Biochemist: This site on integration host factor subunit alpha from Methylosinus mixes exposed hydrophobic side chains with charged ones. How does a minibinder cover the oily surface without burying charges unpaired?

The target is: MDAAVSRSTVTRDDLAHAIYARIPGLSRADAKALLDCAFEEMLSALTSGEDVRLRGFGTFRIRSKNARPGRNPKTGAAALISSRRVVVFKAASHLKSAVAASGASPVAGDSP

The starting binder is: SLREYVREQAEYMEESIRRIPPEHRGRLERVIRVFFRLARDEAADPGVSERLTLSAVLLGSVALYALRKRAARAAQ

Predicted starting complex, target first:
Amino acid sequence: MDAAVSRSTVTRDDLAHAIYARIPGLSRADAKALLDCAFEEMLSALTSGEDVRLRGFGTFRIRSKNARPGRNPKTGAAALISSRRVVVFKAASHLKSAVAASGASPVAGDSP
Amino acid sequence: SLREYVREQAEYMEESIRRIPPEHRGRLERVIRVFFRLARDEAADPGVSERLTLSAVLLGSVALYALRKRAARAAQ
């Protein structure tokens, strides 16, 4: 019974199926559209530089990686890596405590 | 425990929605409630997938975030 069933990532299709099964009259396409709408709000906030704070779960933040010494493979000269934006996530302590108590294994989608 | 965590997050969700005027809640309210109900159901089952439970909490929280942002814009 090793965590074979727990190694796979929960997909958007898995969640849409659960929603579809629980709300009569809501099509799978409608469920997906509502999920996309929610993610668009989050992404819009992140790209504008605003933190997305999910109380009790964590905070998503965009960090701009300032120009860094990099390597131009053609010249070997120090080159500025173009500014890039990375999403960082800090889990709330309440979430971390709940996960630790359950003995849950780390999942790729939850890594900061 | 995960079950207690989900219960507490569901209570926060209820309070947050309660502060939003009903005319601004729309279909996102139903999606939020479904995700938190799914999370509670999954957390209560001894054979539960913790990843599904936590994913449901995450998506319910994102949808709640989106609802709060939309409601704030409507109030301006």

Structural biologist: It begins with three helices against the site. All structures and binding effects here are computed rather than measured, with each verdict reflecting how a prediction model rates the interface. Each mutant faces the baseline, the best design so far.

Biochemist: What do R27A, L52V and V62P do?

Structural biologist: The mutant underperforms in silico. Binder Ala27 still meets target Leu34, but in helix 3, Val52 loses target Val10 and Pro62 loses target Ala38. Proline may also strain that helix, though its effect isn't isolated.

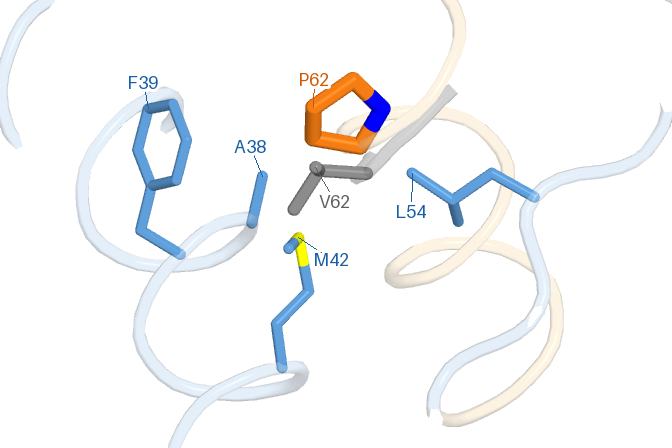
V62P near target Ala38, Phe39, Met42 and Leu54, with the old side chain gray, the new one orange and target residues blue. Throughout, dashed lines are the polar contacts of just the one model drawn; the text follows the consensus of the predictions, so the two can differ.

Biochemist: And R30A with I32A, in helix 2?

Structural biologist: It outperforms the baseline in silico and replaces it. Binder Ala30 nestles against target Ile23, which arginine only grazes, so a small nonpolar group may suit that neighbor. Binder position 32 has no lasting contact either way.

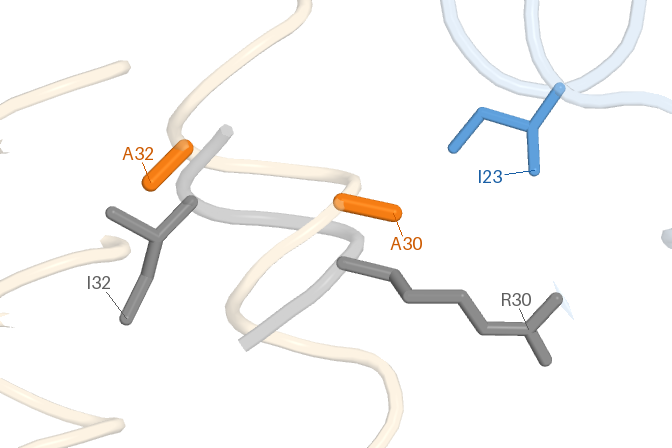
R30A and I32A with target Ile23.

Biochemist: What about E11R and L54G?

Structural biologist: The score is about level, so neither is kept. Binder position 11 stays off the interface, and glycine at 54 gives up only glancing contacts with target Leu95 and Val99, presumably a small sacrifice.

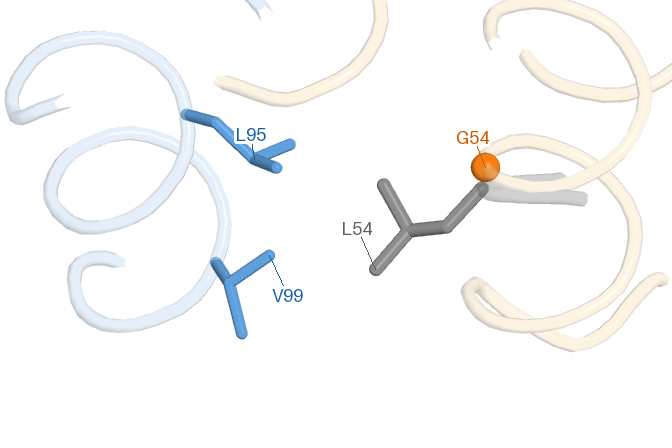
L54G beside target Leu95 and Val99.

Biochemist: How do Y65R and R68E fare, in helix 3?

Structural biologist: They are superior by the score, and both carry forward. Binder Arg65 gives up tyrosine's contact with target Met42, keeps target Val52 and Leu54, and adds a salt bridge to target Glu50. Binder position 68 has no steady partner before or after. The binder also shifts, bringing its Leu28 against target Glu41 and its Ala30 off target Ile23, so the bridge alone can't take credit.

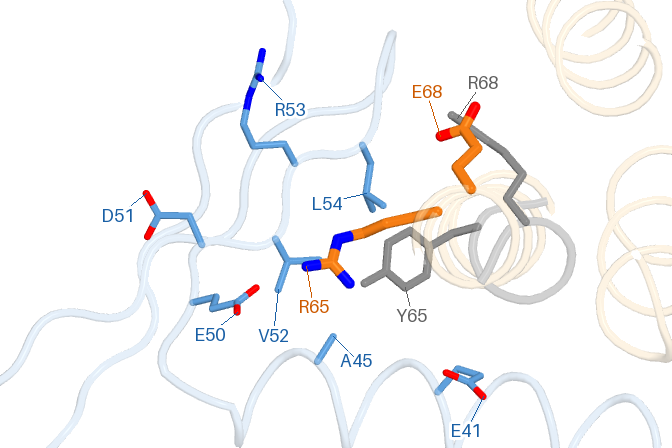
Y65R and R68E with target Glu50, Val52 and Leu54.

Biochemist: What happens with L52H and L58V?

Structural biologist: This mutant is far inferior by the score and has no reliably predicted placement. In the baseline, binder Leu52 lies against target Val10, Leu15 and Ala18, and binder Leu58 against target Met42, Phe57 and Phe60. A polar ring and a shorter branch probably fit these oily patches poorly.

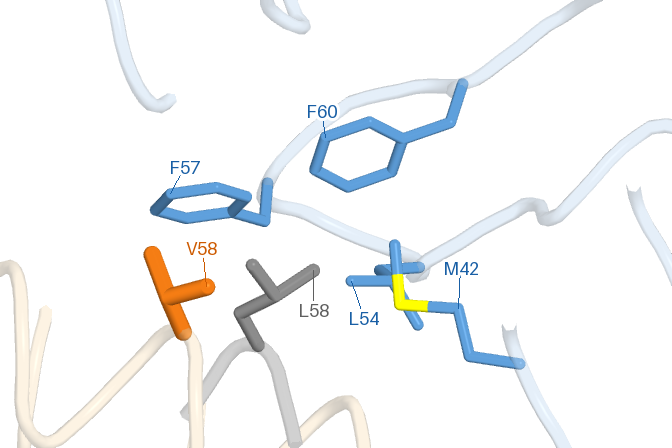
L58V among target Met42, Leu54, Phe57 and Phe60.

Biochemist: And V34I with E42W, in helix 2?

Structural biologist: That pair underperforms in silico. Binder Ile34 swaps target Ile19 for Ile23. Binder Trp42 reaches target Leu15 and Ala18 but forfeits glutamate's salt bridge to target Arg22. Binder Asp45 loses its bridge too while Asp41 gains one, suggesting that the bulky ring disturbs this neighborhood.

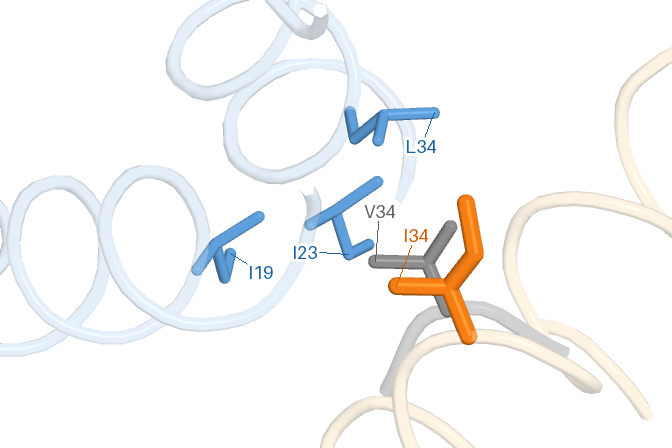
V34I beside target Ile19, Ile23 and Leu34.

Biochemist: What of Q9H and R37H?

Structural biologist: In silico, they underperform by a wide margin. In helix 1, binder His9 stays against target Gly56 but lacks glutamine's hydrogen bond to the backbone of target Arg55. Binder His37 leaves target Ile23 and only brushes Arg22. Histidine may lack the reach of these flexible side chains.

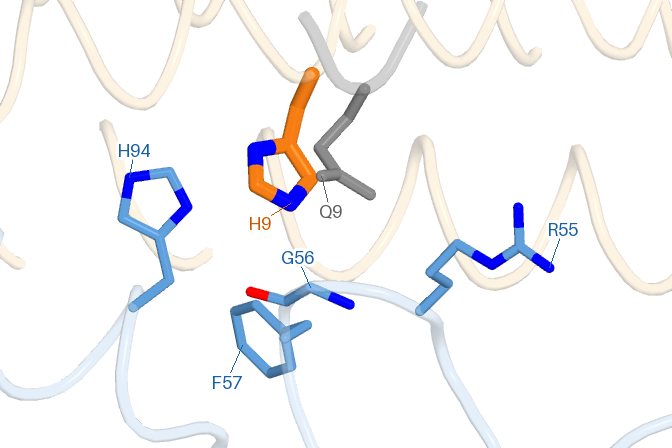
Q9H near target Arg55, Gly56, Phe57 and His94.

Biochemist: And Q9Y with A66N?

Structural biologist: It is greatly inferior by the score, with no trustworthy bound arrangement. Baseline Gln9 lies against the target's loop at Gly56, and binder Ala66 against target Glu41. Larger replacements could crowd either spot.

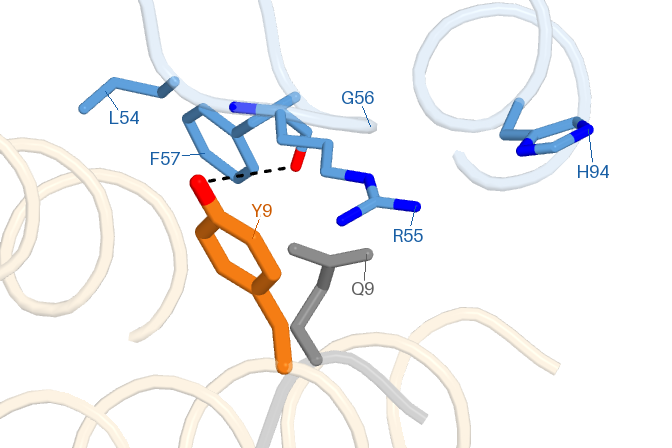
Q9Y near target Arg55, Gly56 and His94.

Biochemist: How about E42L, V48A and R51A?

Structural biologist: Together they outperform in silico, giving a new baseline. Binder Leu42 still rests against target Arg22, while the salt bridge passes to binder Asp41, and binder Leu38 gains target Ile19. Ala48, in a binder loop, now skims target Arg22, and binder Ala51 loosens its contact with target Ser8. Nonpolar cover beside an acid plausibly suits the target's arginine, but no mutation is isolated.

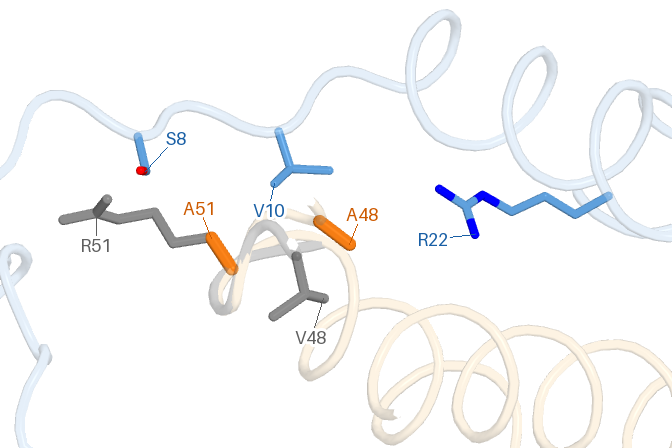
R51A and V48A with target Ser8, Val10 and Arg22.

Biochemist: What do A56L and L59A do in helix 3?

Structural biologist: The result is inferior by the score. Binder Leu59 spans target Leu15, Ala38 and Phe39, whereas alanine retains only the first. Binder Leu56, like the alanine it replaces, merely grazes target Leu15. The binder shifts, perhaps because a hydrophobic gap goes unfilled.

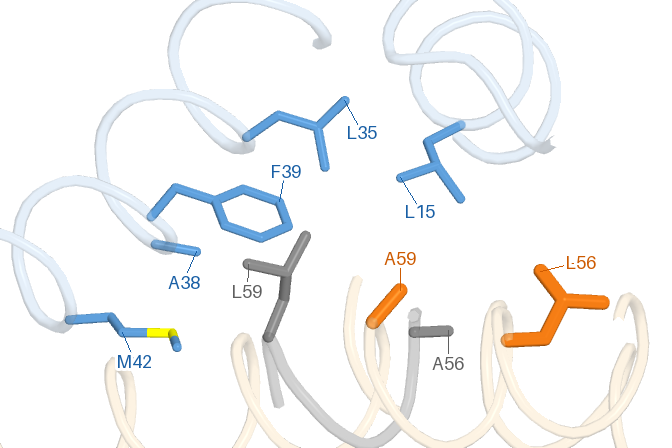
L59A and A56L near target Leu15, Ala38 and Phe39.

Biochemist: And L42F, S55A and V62E?

Structural biologist: These underperform in silico. Binder Phe42 adds target Ala18, and binder Ala55 keeps target Leu15. Binder Glu62 hydrogen-bonds to the backbone of target Met42 but loses target Leu54. A carboxylate on this largely oily patch, beside target Glu41, is probably costly.

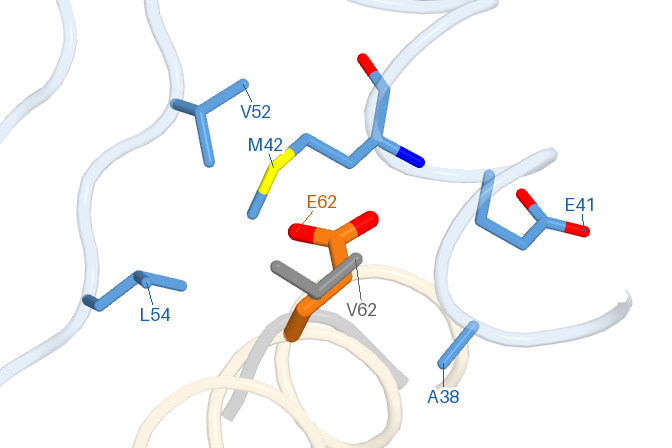
V62E among target Glu41, Met42 and Leu54.

Biochemist: What if F35I accompanies L42F?

Structural biologist: The mutant underperforms heavily in silico. In helix 2, binder Phe35 touches target Ile19, Leu34, Leu35 and Ala38, while isoleucine keeps only Ile19. Binder position 42 also moves from target Arg22 to Leu15, so either mutation could contribute.

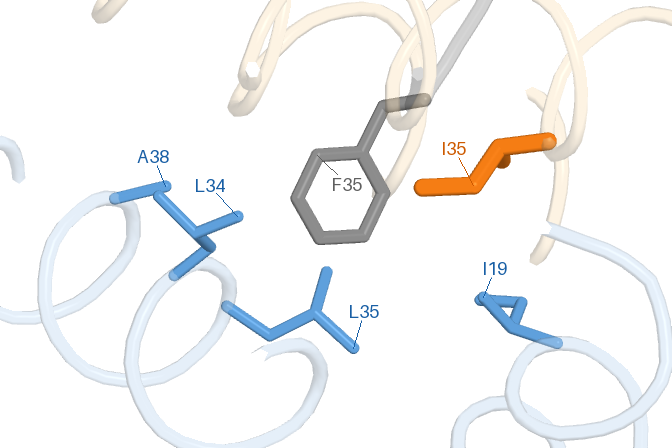
F35I among target Ile19, Leu34, Leu35 and Ala38.

Biochemist: How do E50P and V62T compare?

Structural biologist: They roughly tie with the baseline, which stays. Binder Pro50 loses a hydrogen bond to target Ser102. Binder Thr62 holds target Glu41 and Met42 but not Leu54. Evidently those losses are tolerable, perhaps because threonine is uncharged and shaped like valine.

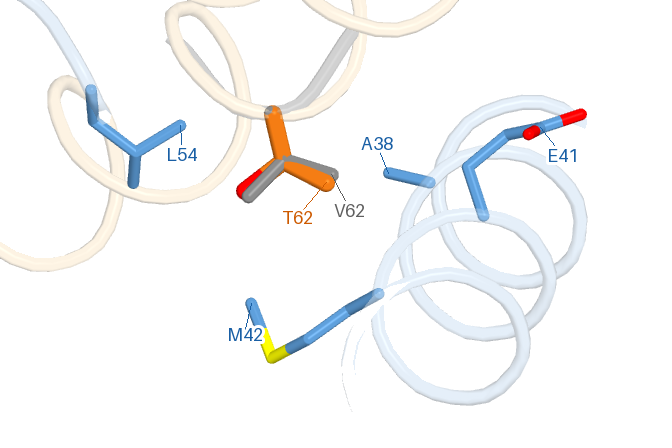
V62T beside target Glu41, Met42 and Leu54.

Biochemist: And E8Y with R65Y?

Structural biologist: The score hardly moves, and neither is adopted. Binder Tyr8 makes fuller contact with target His94, while binder Tyr65 trades the bridge to target Glu50 for contact with target Ala45. The changes may offset each other, or the bridge may matter little.

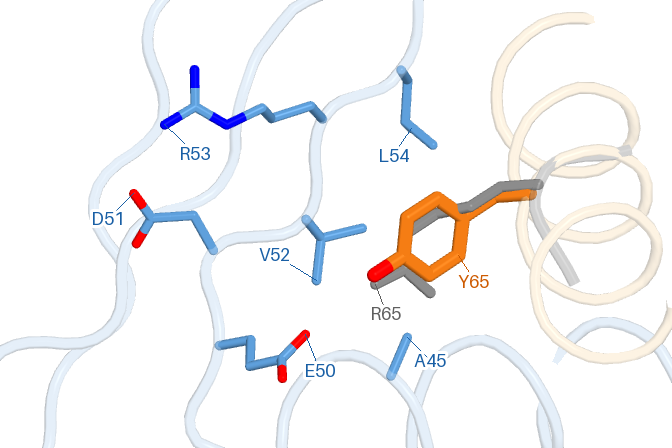
R65Y near target Ala45, Glu50, Val52 and Leu54.

Biochemist: What about E8T and Q9T?

Structural biologist: They are comparable in silico, leaving the baseline unchanged. Binder position 8 still just brushes target His94, and binder Thr9 leaves target Gly56 to skim Arg55. Glutamine therefore seems dispensable here.

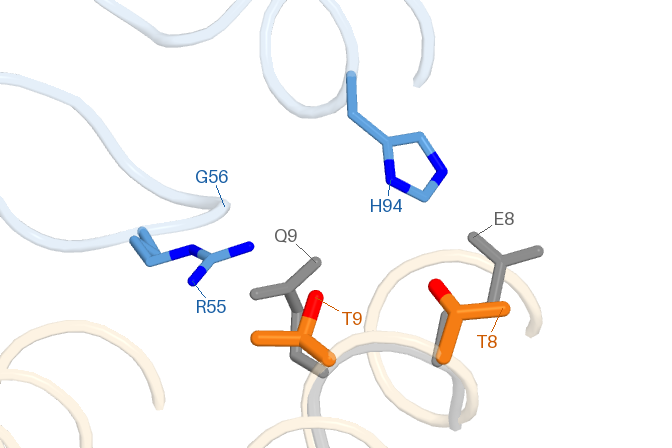
Q9T and E8T with target Arg55, Gly56 and His94.

Biochemist: And Q9T combined with D41W and L42Q?

Structural biologist: By the score, that is far inferior. Binder Trp41 touches target Arg22 without aspartate's salt bridge, although binder Gln42 adds a hydrogen bond there. Binder Thr9 only grazes target Gly56. Since Q9T is tolerated alongside E8T, suspicion falls on the helix 2 pair.

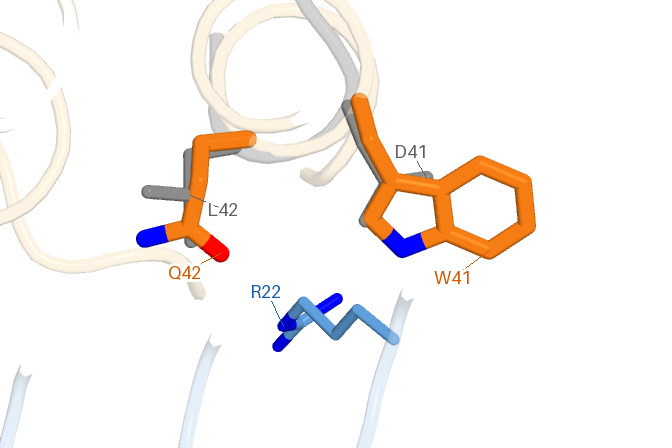
D41W and L42Q beside target Arg22.

Biochemist: What comes of F35L, D41S and A51E?

Structural biologist: They perform on a par in silico and aren't retained. Binder Leu35 only skims the patch that phenylalanine covers, binder Ser41 replaces the bridge to target Arg22 with hydrogen bonds, and binder position 51 stays marginal near target Ser8 and Val10. The contacts don't explain why the lost packing costs so little.

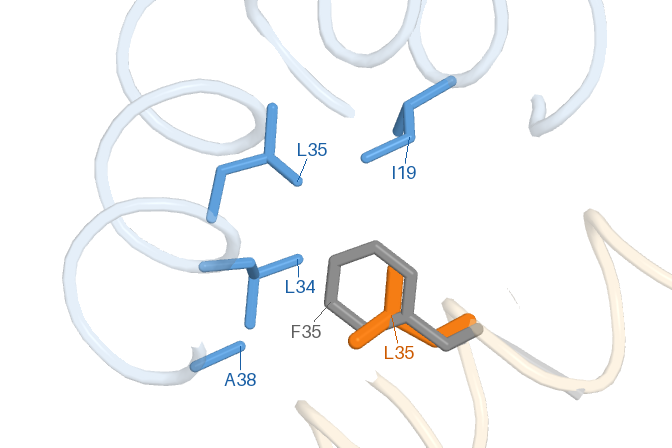
F35L among target Ile19, Leu34, Leu35 and Ala38.

Biochemist: Which design is best overall?

Structural biologist: The one carrying R30A, I32A, E42L, V48A, R51A, Y65R and R68E. It far outperforms the start in silico, with a confidently predicted interface.

Its sequence is: SLREYVREQAEYMEESIRRIPPEHRGRLEAVARVFFRLARDLAADPGASEALTLSAVLLGSVALRALEKRAARAAQ

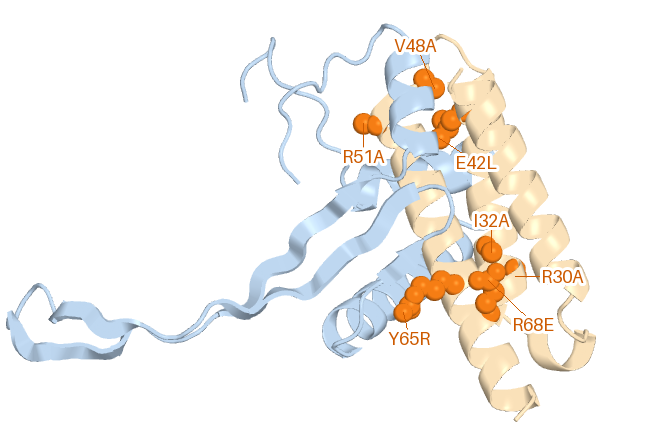
The final complex, with the target pale blue, the binder pale orange and side chains that differ from the start as orange spheres.

Biochemist: So what does this target want from a binder?

Structural biologist: The predictions favor a hydrophobic face on helix 3: binder Leu52 at target Val10 and Leu15, Leu58 at target Phe57 and Phe60, Leu59 at target Ala38 and Phe39, and valine or threonine at 62 against target Met42. Helix 2 supplies Phe35 near target Ile19, with leucine tolerated in one combination.

Around that core, they favor complementary chemistry. Target Arg22 takes binder Leu42 plus acidic or hydrogen-bonding partners at 41 and 45. Binder Arg65 and Lys69 pair with target Glu50, though tyrosine also appears acceptable at 65, and binder Arg70 pairs with target Glu41.

Because the mutations come in groups, the cautions are inferences. On the binder, the predictions discourage shortening those core leucines, placing proline or glutamate at 62 or isoleucine at 35, and introducing aromatic rings at 9, 41 or 42.